Nanobody substitutions against the molybdopterin synthase sulfur carrier subunit

A loop phenylalanine stood out at this site on the gammaproteobacterial molybdopterin synthase sulfur carrier subunit, because all three CDRs of the starting nanobody touched it. The structures and binding effects described here were computed, and only experiments could confirm them.

Target sequence: MKNIKVLFFGKLKEIWENNHLNLKTESSNIEELYSELLKSASSEPFKSSIKVARNDEFCDWSTTIEDGDEVAFLPPASGG

Starting nanobody: EVQLVESGGGLVQAGGSLRLSCVASGITLSGDVNAWYRQPPGNERDWVATIFRSNTDYADSVKGRFTVSRDNAKNTLYLQMNSLEPEDTATYYCWDDYADIWGQGTLVTVSS

Structure prediction before any mutation:
């Protein structure tokens, strides 16, 4: 069981109606974490268009997460 | 009121350099995410660079030639563009995640 702080940017803030949340999870990597988060989402942004960062470092979706990590999801900017 | 204003664009020969500035007013750019995008003539807007806190990421086509930075004291986002190529010709836009706003753009034309 890991405690993860999730940061949402761009349109993701609207989907989860929050710019962050704290999550207890058994997910092993960012991809699994995002799949878990999508269970509470009303829409599914195309994953390949979203950049991810672990503890302020851009990384791959396959990156392993550990207890106390901060994971950010950065979608492309939306048009005005 | 709340706006981003890009500047520093112009006509430059291939191999040249330009530094774009994006000055914010009505908001503070000390937020977590800012980015540069560009729209080549007749094409869609493409991602160029993102700054997230102290980290940066770049499109493959500009990696090693462009550098994004942010000066929070001046409330300004920068894009240093070196070794410019004709394919870099575009209107360049800055974007702020917190306010979800775009600037009006600054035109960069790179001649061969």
């Amino acid at each position: 069981m890991k405690n993860i702080k999730v940061l949402f940017f761009g349109k993701l803030k609207e989907i989860w109606e929050n710019n962050h949340l704290n999550l207890k999870t058994e997910s092993s990597n960012i991809e699994e974490l995002y799949s878990e988060l999508l269970k509470s989402a009303s829409s599914e942004p195309f994953k390949s268009s979203i950049k991810v960062a672990r503890n302020d470092e851009f990384c791959d979706w396959s990156t392993t997460i550990e207890d106390g990590d901060e994971v950010a999801f950065l979608p492309p900017a939306s048009g005005g | 009121e709340v706006q981003l204003v890009e500047s520093g664009g112009g006509l430059v020969q291939a191999g040249g350099s330009l530094r774009l500035s994006c000055v914010a007013s009505g908001i503070t750019l000390s937020g977590d995410v800012n980015a540069w995008y560009r729209q080549p003539p007749g094409n869609e807007r493409d991602w160029v660079a993102t700054i997230f806190r102290s980290n940066t990421d770049y499109a493959d086509s500009v990696k090693g030639r462009f550098t994004v930075s942010r000066d929070n004291a001046k409330n300004t986002l920068y894009l240093q563009m070196n070794s410019l190529e004709p394919e870099d010709t575009a209107t360049y836009y800055c974007w702020d995640d917190y306010a979800d706003i775009w600037g009006q753009g600054t035109l960069v034309t790179v001649s061969s």

Numbering is sequential along each chain and follows no antibody scheme. That phenylalanine, target Phe9, met binder Asp32, Val33, Phe52 and Asp97. CDR2 also covered target Asp56 and Phe58, while the framework reached target Lys51, Ala77 and Ser78. Each mutant was made from and compared with the template, meaning the best design up to that point.

V33F, in CDR1, gave a predicted gain and became the template. Valine had rested against target Phe9 and Leu74. The larger ring kept both and reached Pro75, probably filling this nonpolar patch more fully, although binder Asp32 left Phe9 and binder Phe52 left target Asp56.

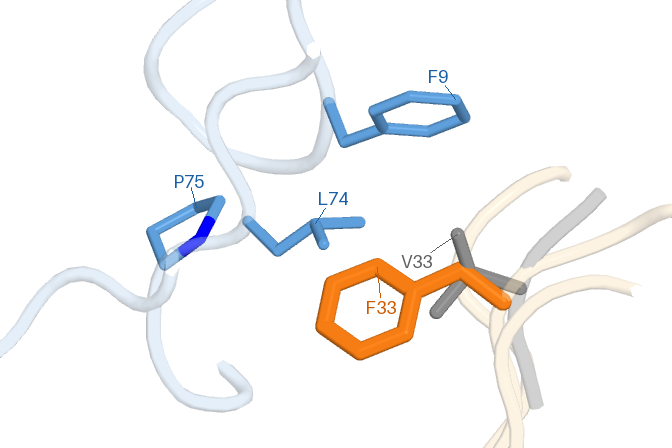
V33F is shown with the old side chain in gray, the new one in orange, and target Phe9, Leu74 and Pro75 in blue. Only one of the repeated predictions is pictured each time, with dashes for its possible hydrogen bonds; the text counts only contacts that most of the models share.

F52L, in CDR2, scored far below the template. Phenylalanine had spanned target Phe9, Ala53, Phe58, Ala72 and Leu74. Leucine missed the alanines, suggesting that it took a broad ring to reach their short side chains.

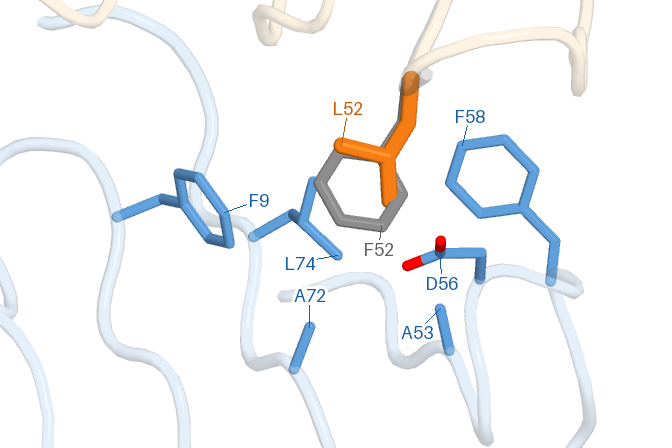
F52L is shown with target Phe9, Ala53, Phe58, Ala72 and Leu74.

F33M made a poorer predicted binder. Methionine still met target Phe9 and Leu74 but lost Pro75, so a flexible nonpolar chain apparently could not replace the ring.

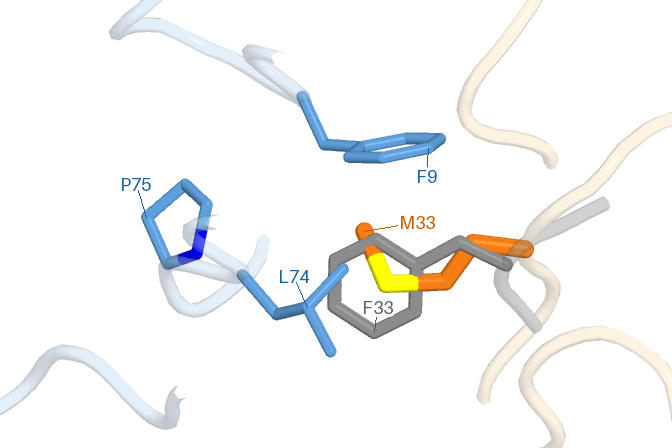
F33M appears beside target Phe9, Leu74 and Pro75.

D97I, in CDR3, caused a large predicted loss. Aspartate had touched target Phe9, hydrogen-bonded to the Gly10 backbone and formed a salt bridge with Lys13. An isoleucine side chain offers neither polar interaction, a likely cause, though the mutant could not be placed reliably on the target.

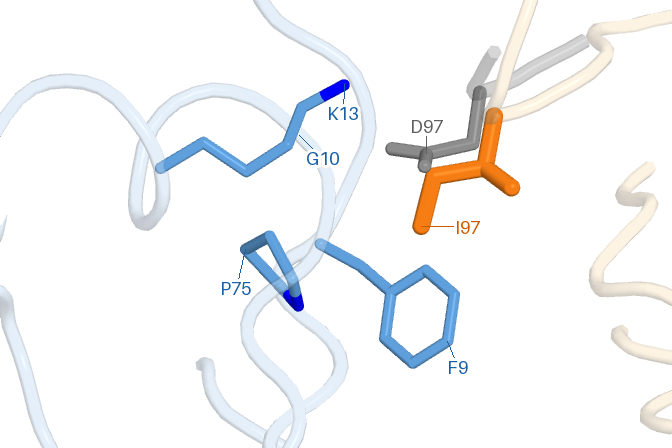
D97I is drawn with target Phe9, Gly10, Lys13 and Pro75.

F33D scored far below the template. Aspartate stayed against target Phe9 and Leu74 without reaching Pro75, and holding a charge against these nonpolar residues probably added to the cost.

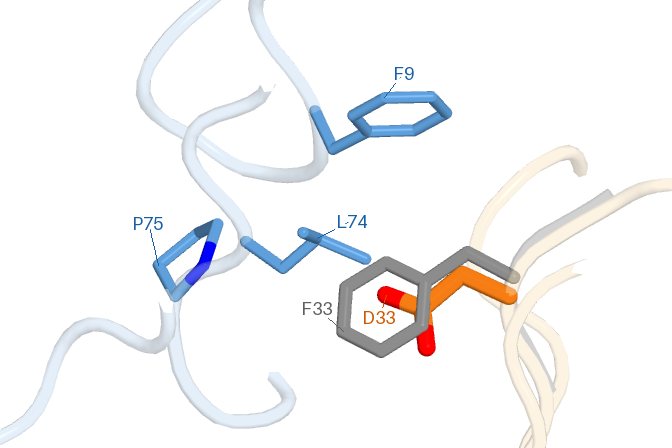
F33D is shown with target Phe9, Leu74 and Pro75.

F33V combined with A99P in CDR3 gave a predicted loss. The return to valine gave up target Pro75 while restoring the starting contacts of binder Asp32 and Phe52. Neither residue at binder position 99 engaged the target consistently. The loss fitted the earlier valine comparison, but proline may also have contributed.

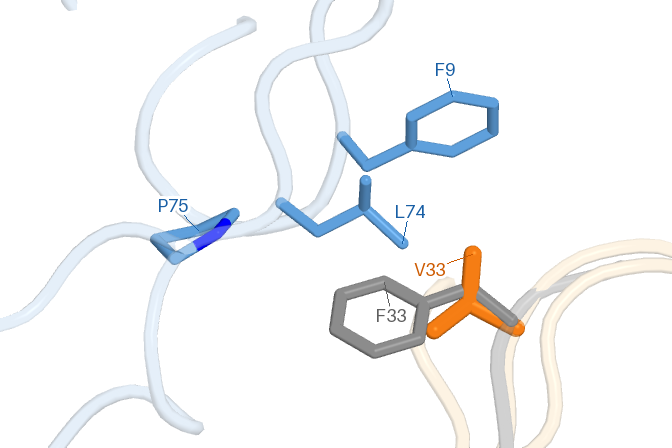
F33V appears with target Phe9, Leu74 and Pro75.

F52W produced a better predicted binder and was carried forward. Tryptophan retained all of phenylalanine's partners and added target Asp56, consistent with a surface that had room for a wider ring. Nearby, binder Thr50 and Asn55 made new contacts with target Phe58, and binder Asp57 settled against target Lys51. Framework Trp102 lost its hydrogen bond to target Ser78.

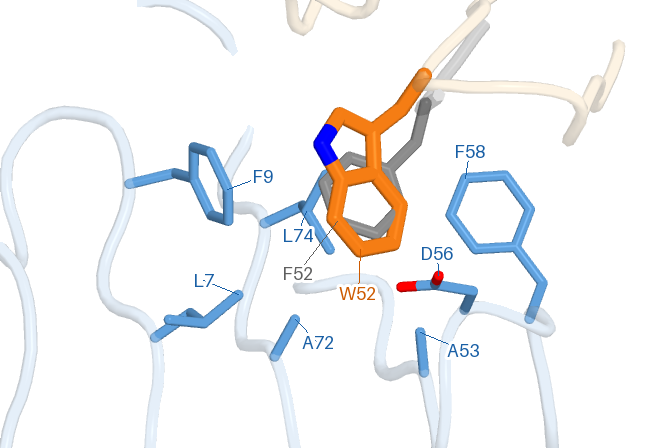
F52W is shown among target Leu7, Phe9, Ala53, Asp56, Phe58, Ala72 and Leu74.

D97E scored about level with the template and was not kept. Glutamate preserved the contact with target Phe9, the Gly10 hydrogen bond and the Lys13 salt bridge. Its extra packing against Gly10 brought no evident benefit.

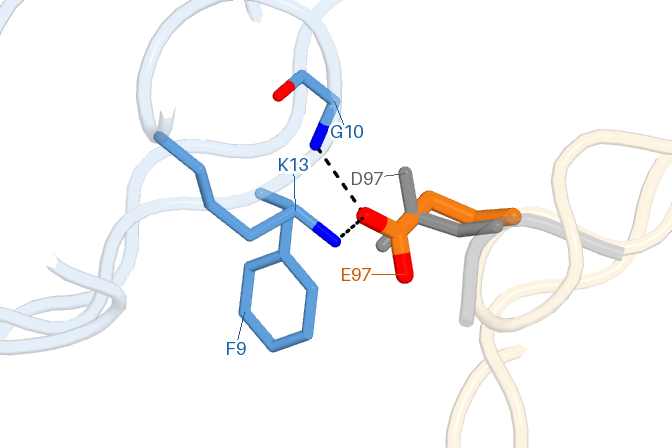
D97E is drawn beside target Phe9, Gly10 and Lys13.

N55S, in CDR2, scored above the template and replaced it. Asparagine had hydrogen-bonded to the backbone at target Asp56 and Phe58 and leaned on Glu57 and Phe58. Serine kept only the Phe58 interactions, while binder Trp52 now reached target Leu7. The smaller residue may have let the tryptophan seat better.

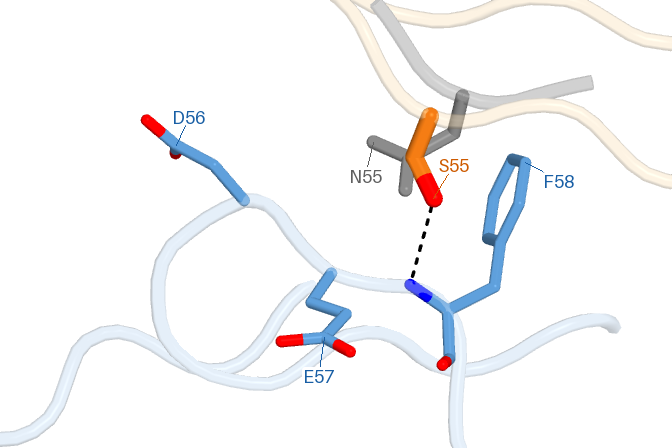
N55S appears with target Asp56, Glu57 and Phe58.

T50Y, also in CDR2, left predicted binding essentially unchanged and was set aside. Threonine had touched only target Phe58, and tyrosine added Lys51. Losses elsewhere may have offset this: binder Phe33 left target Pro75, binder Asp57 stopped packing against Lys51, and binder Asp97 lost its salt bridge to target Lys13.

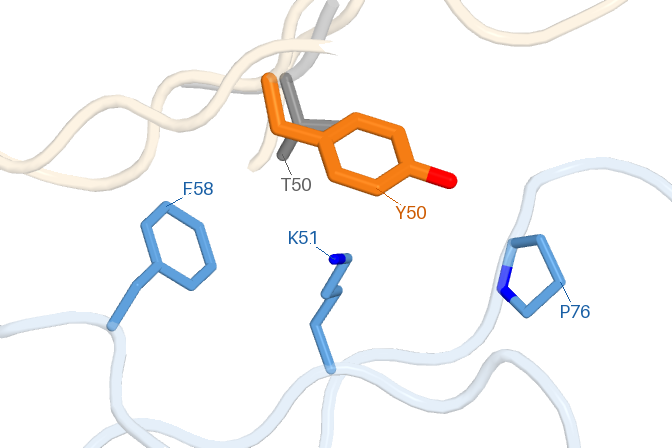
T50Y is shown with target Lys51, Phe58 and Pro76.

F33L brought a large predicted loss. Like methionine, leucine retained target Phe9 and Leu74 but fell short of Pro75. Aromatic shape seemed to matter beyond hydrophobicity, although the contacts did not explain the size of the drop.

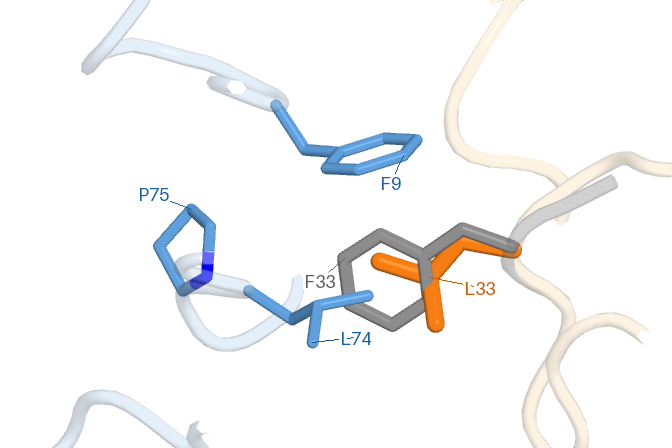
F33L is drawn with target Phe9, Leu74 and Pro75.

S55G was a poorer predicted binder. Glycine lost serine's hydrogen bond and only grazed target Asp56 and Phe58, and binder Trp52 also came away from Phe58. The serine side chain may have steadied this part of the loop.

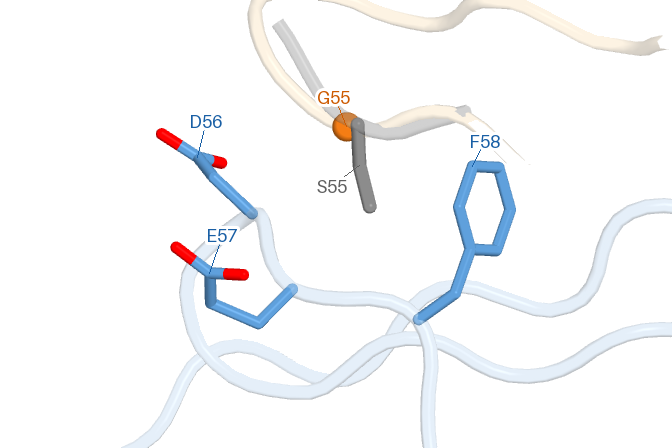
S55G appears beside target Asp56, Glu57 and Phe58.

S55V scored below the template. Valine still lay against target Phe58 but made no hydrogen bond to its backbone, and binder Trp52 lost target Asp56. This again suggested a role for the serine hydroxyl.

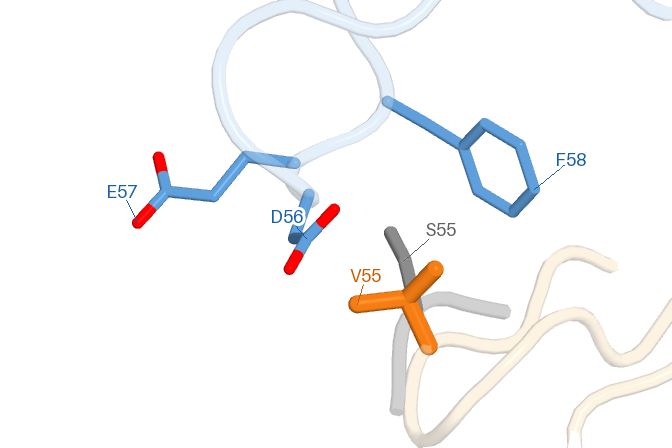
S55V is shown with target Asp56, Glu57 and Phe58.

T50N together with S55R gave a large predicted loss. Both original residues had contacted target Phe58, and no trustworthy bound arrangement emerged for the mutant. Arginine may have crowded the target backbone, but neither substitution was tested alone.

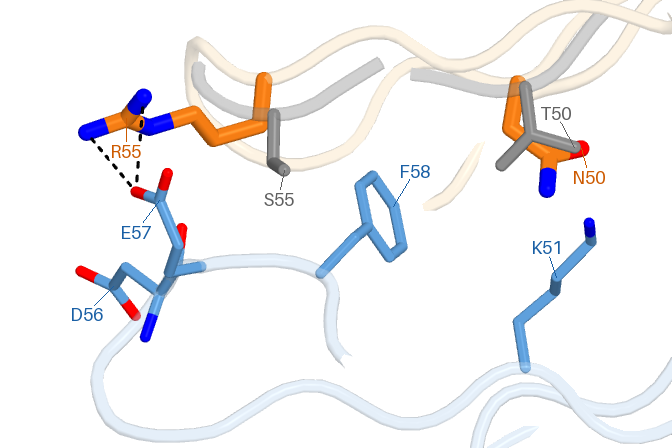
T50N and S55R are drawn with target Lys51, Asp56, Glu57 and Phe58.

T50Y paired with D97E yielded a predicted gain, and both entered the template, although each had been neutral alone. Tyrosine again added target Lys51 to the Phe58 contact, with the same packing losses at binder Phe33 and Asp57. This time the salt bridge to target Lys13 survived, and glutamate also lay against Gly10. The longer acid plausibly kept Lys13 within reach as the interface adjusted to tyrosine.

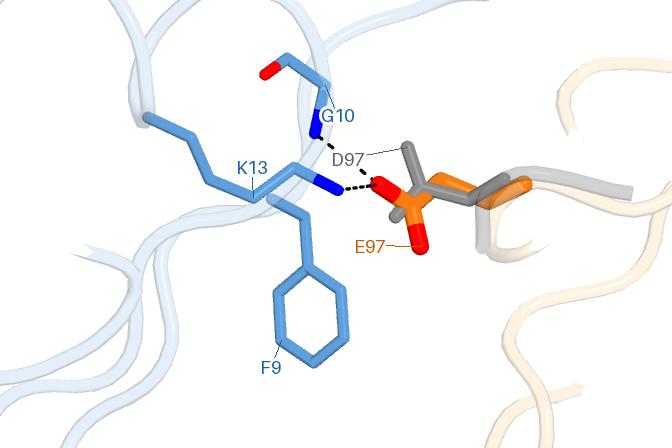
D97E appears with target Phe9, Gly10 and Lys13.

S55N scored far below this template. Asparagine regained its hydrogen bond to the target Asp56 backbone, and binder Asp57 again lay against target Lys51. However, binder Tyr50 lost target Lys51 and Phe58, and framework Trp47 also lost Lys51. The added hydrogen bond apparently came at the expense of more useful packing.

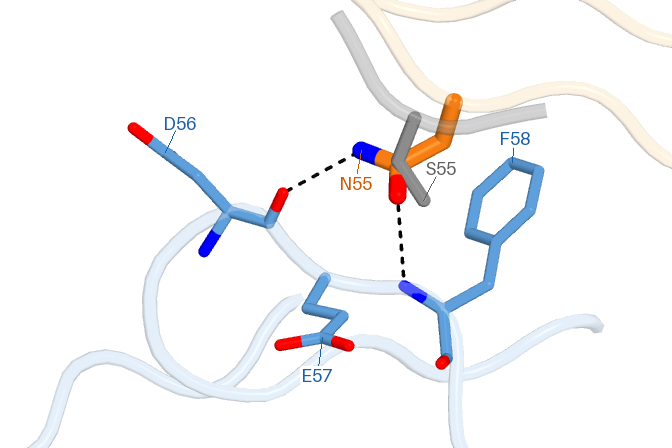
S55N is shown beside target Asp56, Glu57 and Phe58.

T56L with D57W, both in CDR2, made a much poorer predicted binder. Binder position 56 only brushed target Phe58 before and after. Tryptophan contacted target Lys51 and Phe58 but could not replace aspartate's salt bridge to the lysine. That was a plausible cause, though the two substitutions were not separated.

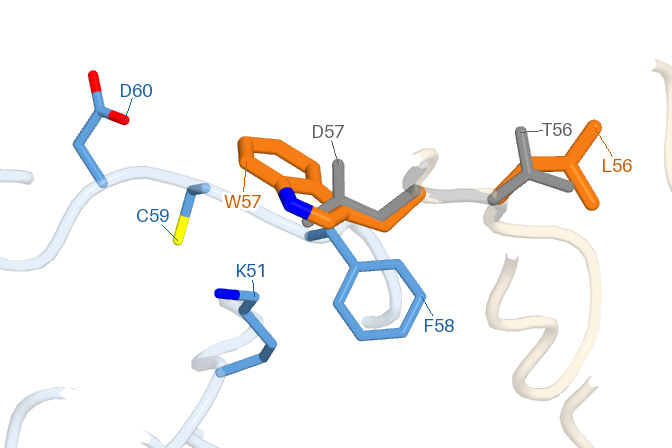
T56L and D57W appear with target Lys51, Phe58, Cys59 and Asp60.

T56N scored about the same as the template, which was retained. Asparagine, like threonine, hardly met target Phe58, so there was probably little at stake.

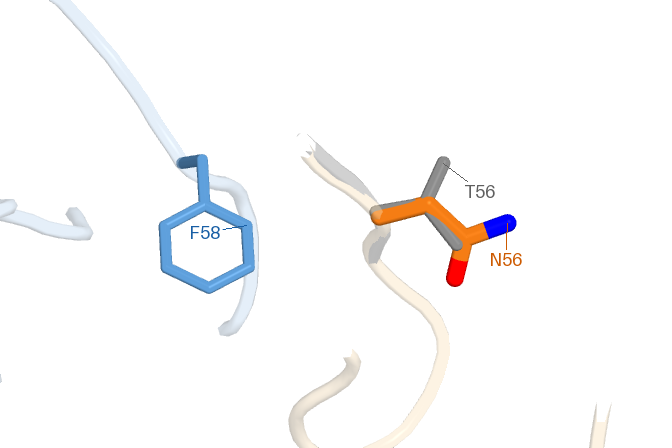
T56N is drawn with target Phe58.

Y50W led to a large predicted loss. Tryptophan kept tyrosine's contacts with target Lys51 and Phe58, and framework Trp47 gained target Pro76, but binder Asp57 lost its salt bridge to Lys51. The bulkier ring may have pushed that charge pair apart.

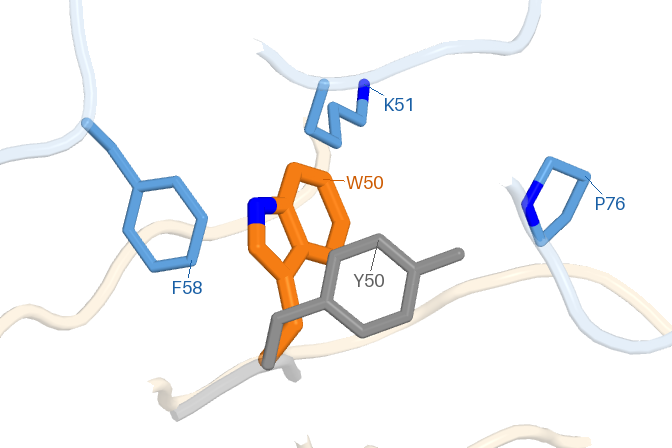
Y50W is shown with target Lys51, Phe58 and Pro76.

The best design overall carried V33F, T50Y, F52W, N55S and D97E. It was a far better predicted binder than the starting nanobody, and its interface was modelled with confidence.

Final nanobody: EVQLVESGGGLVQAGGSLRLSCVASGITLSGDFNAWYRQPPGNERDWVAYIWRSSTDYADSVKGRFTVSRDNAKNTLYLQMNSLEPEDTATYYCWDEYADIWGQGTLVTVSS

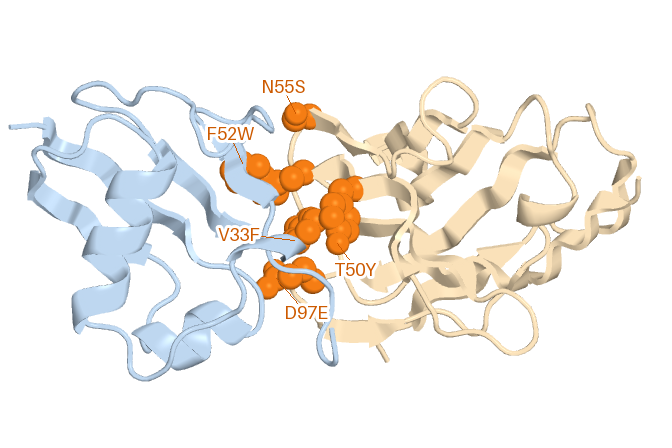
The whole final complex is shown with the target in pale blue, the binder in pale orange and the substituted side chains as orange spheres.

The predictions favored aromatic rings on the target's nonpolar surface around Phe9 and Leu74. Binder position 33 did best with phenylalanine, while aliphatic residues and aspartate fared worse, and position 52 preferred tryptophan to phenylalanine and phenylalanine to leucine. At binder position 55, a small hydrogen-bonding serine suited the target Phe58 backbone better than glycine, valine or asparagine.

They also favored an acid facing each of the site's lysines, with binder Asp57 at target Lys51 and binder Glu97 at target Lys13. Mutants lacking an acid at either position suffered large predicted losses. Binder Tyr50 helped only alongside Glu97, and tryptophan there was best avoided. Binder Arg53, paired with target Asp56 and Glu70, and the binder aromatics Tyr37, Trp47, Trp95 and Trp102 completed the interface but were never varied. Overall, the predictions favored added aromatic packing where the salt bridges stayed intact.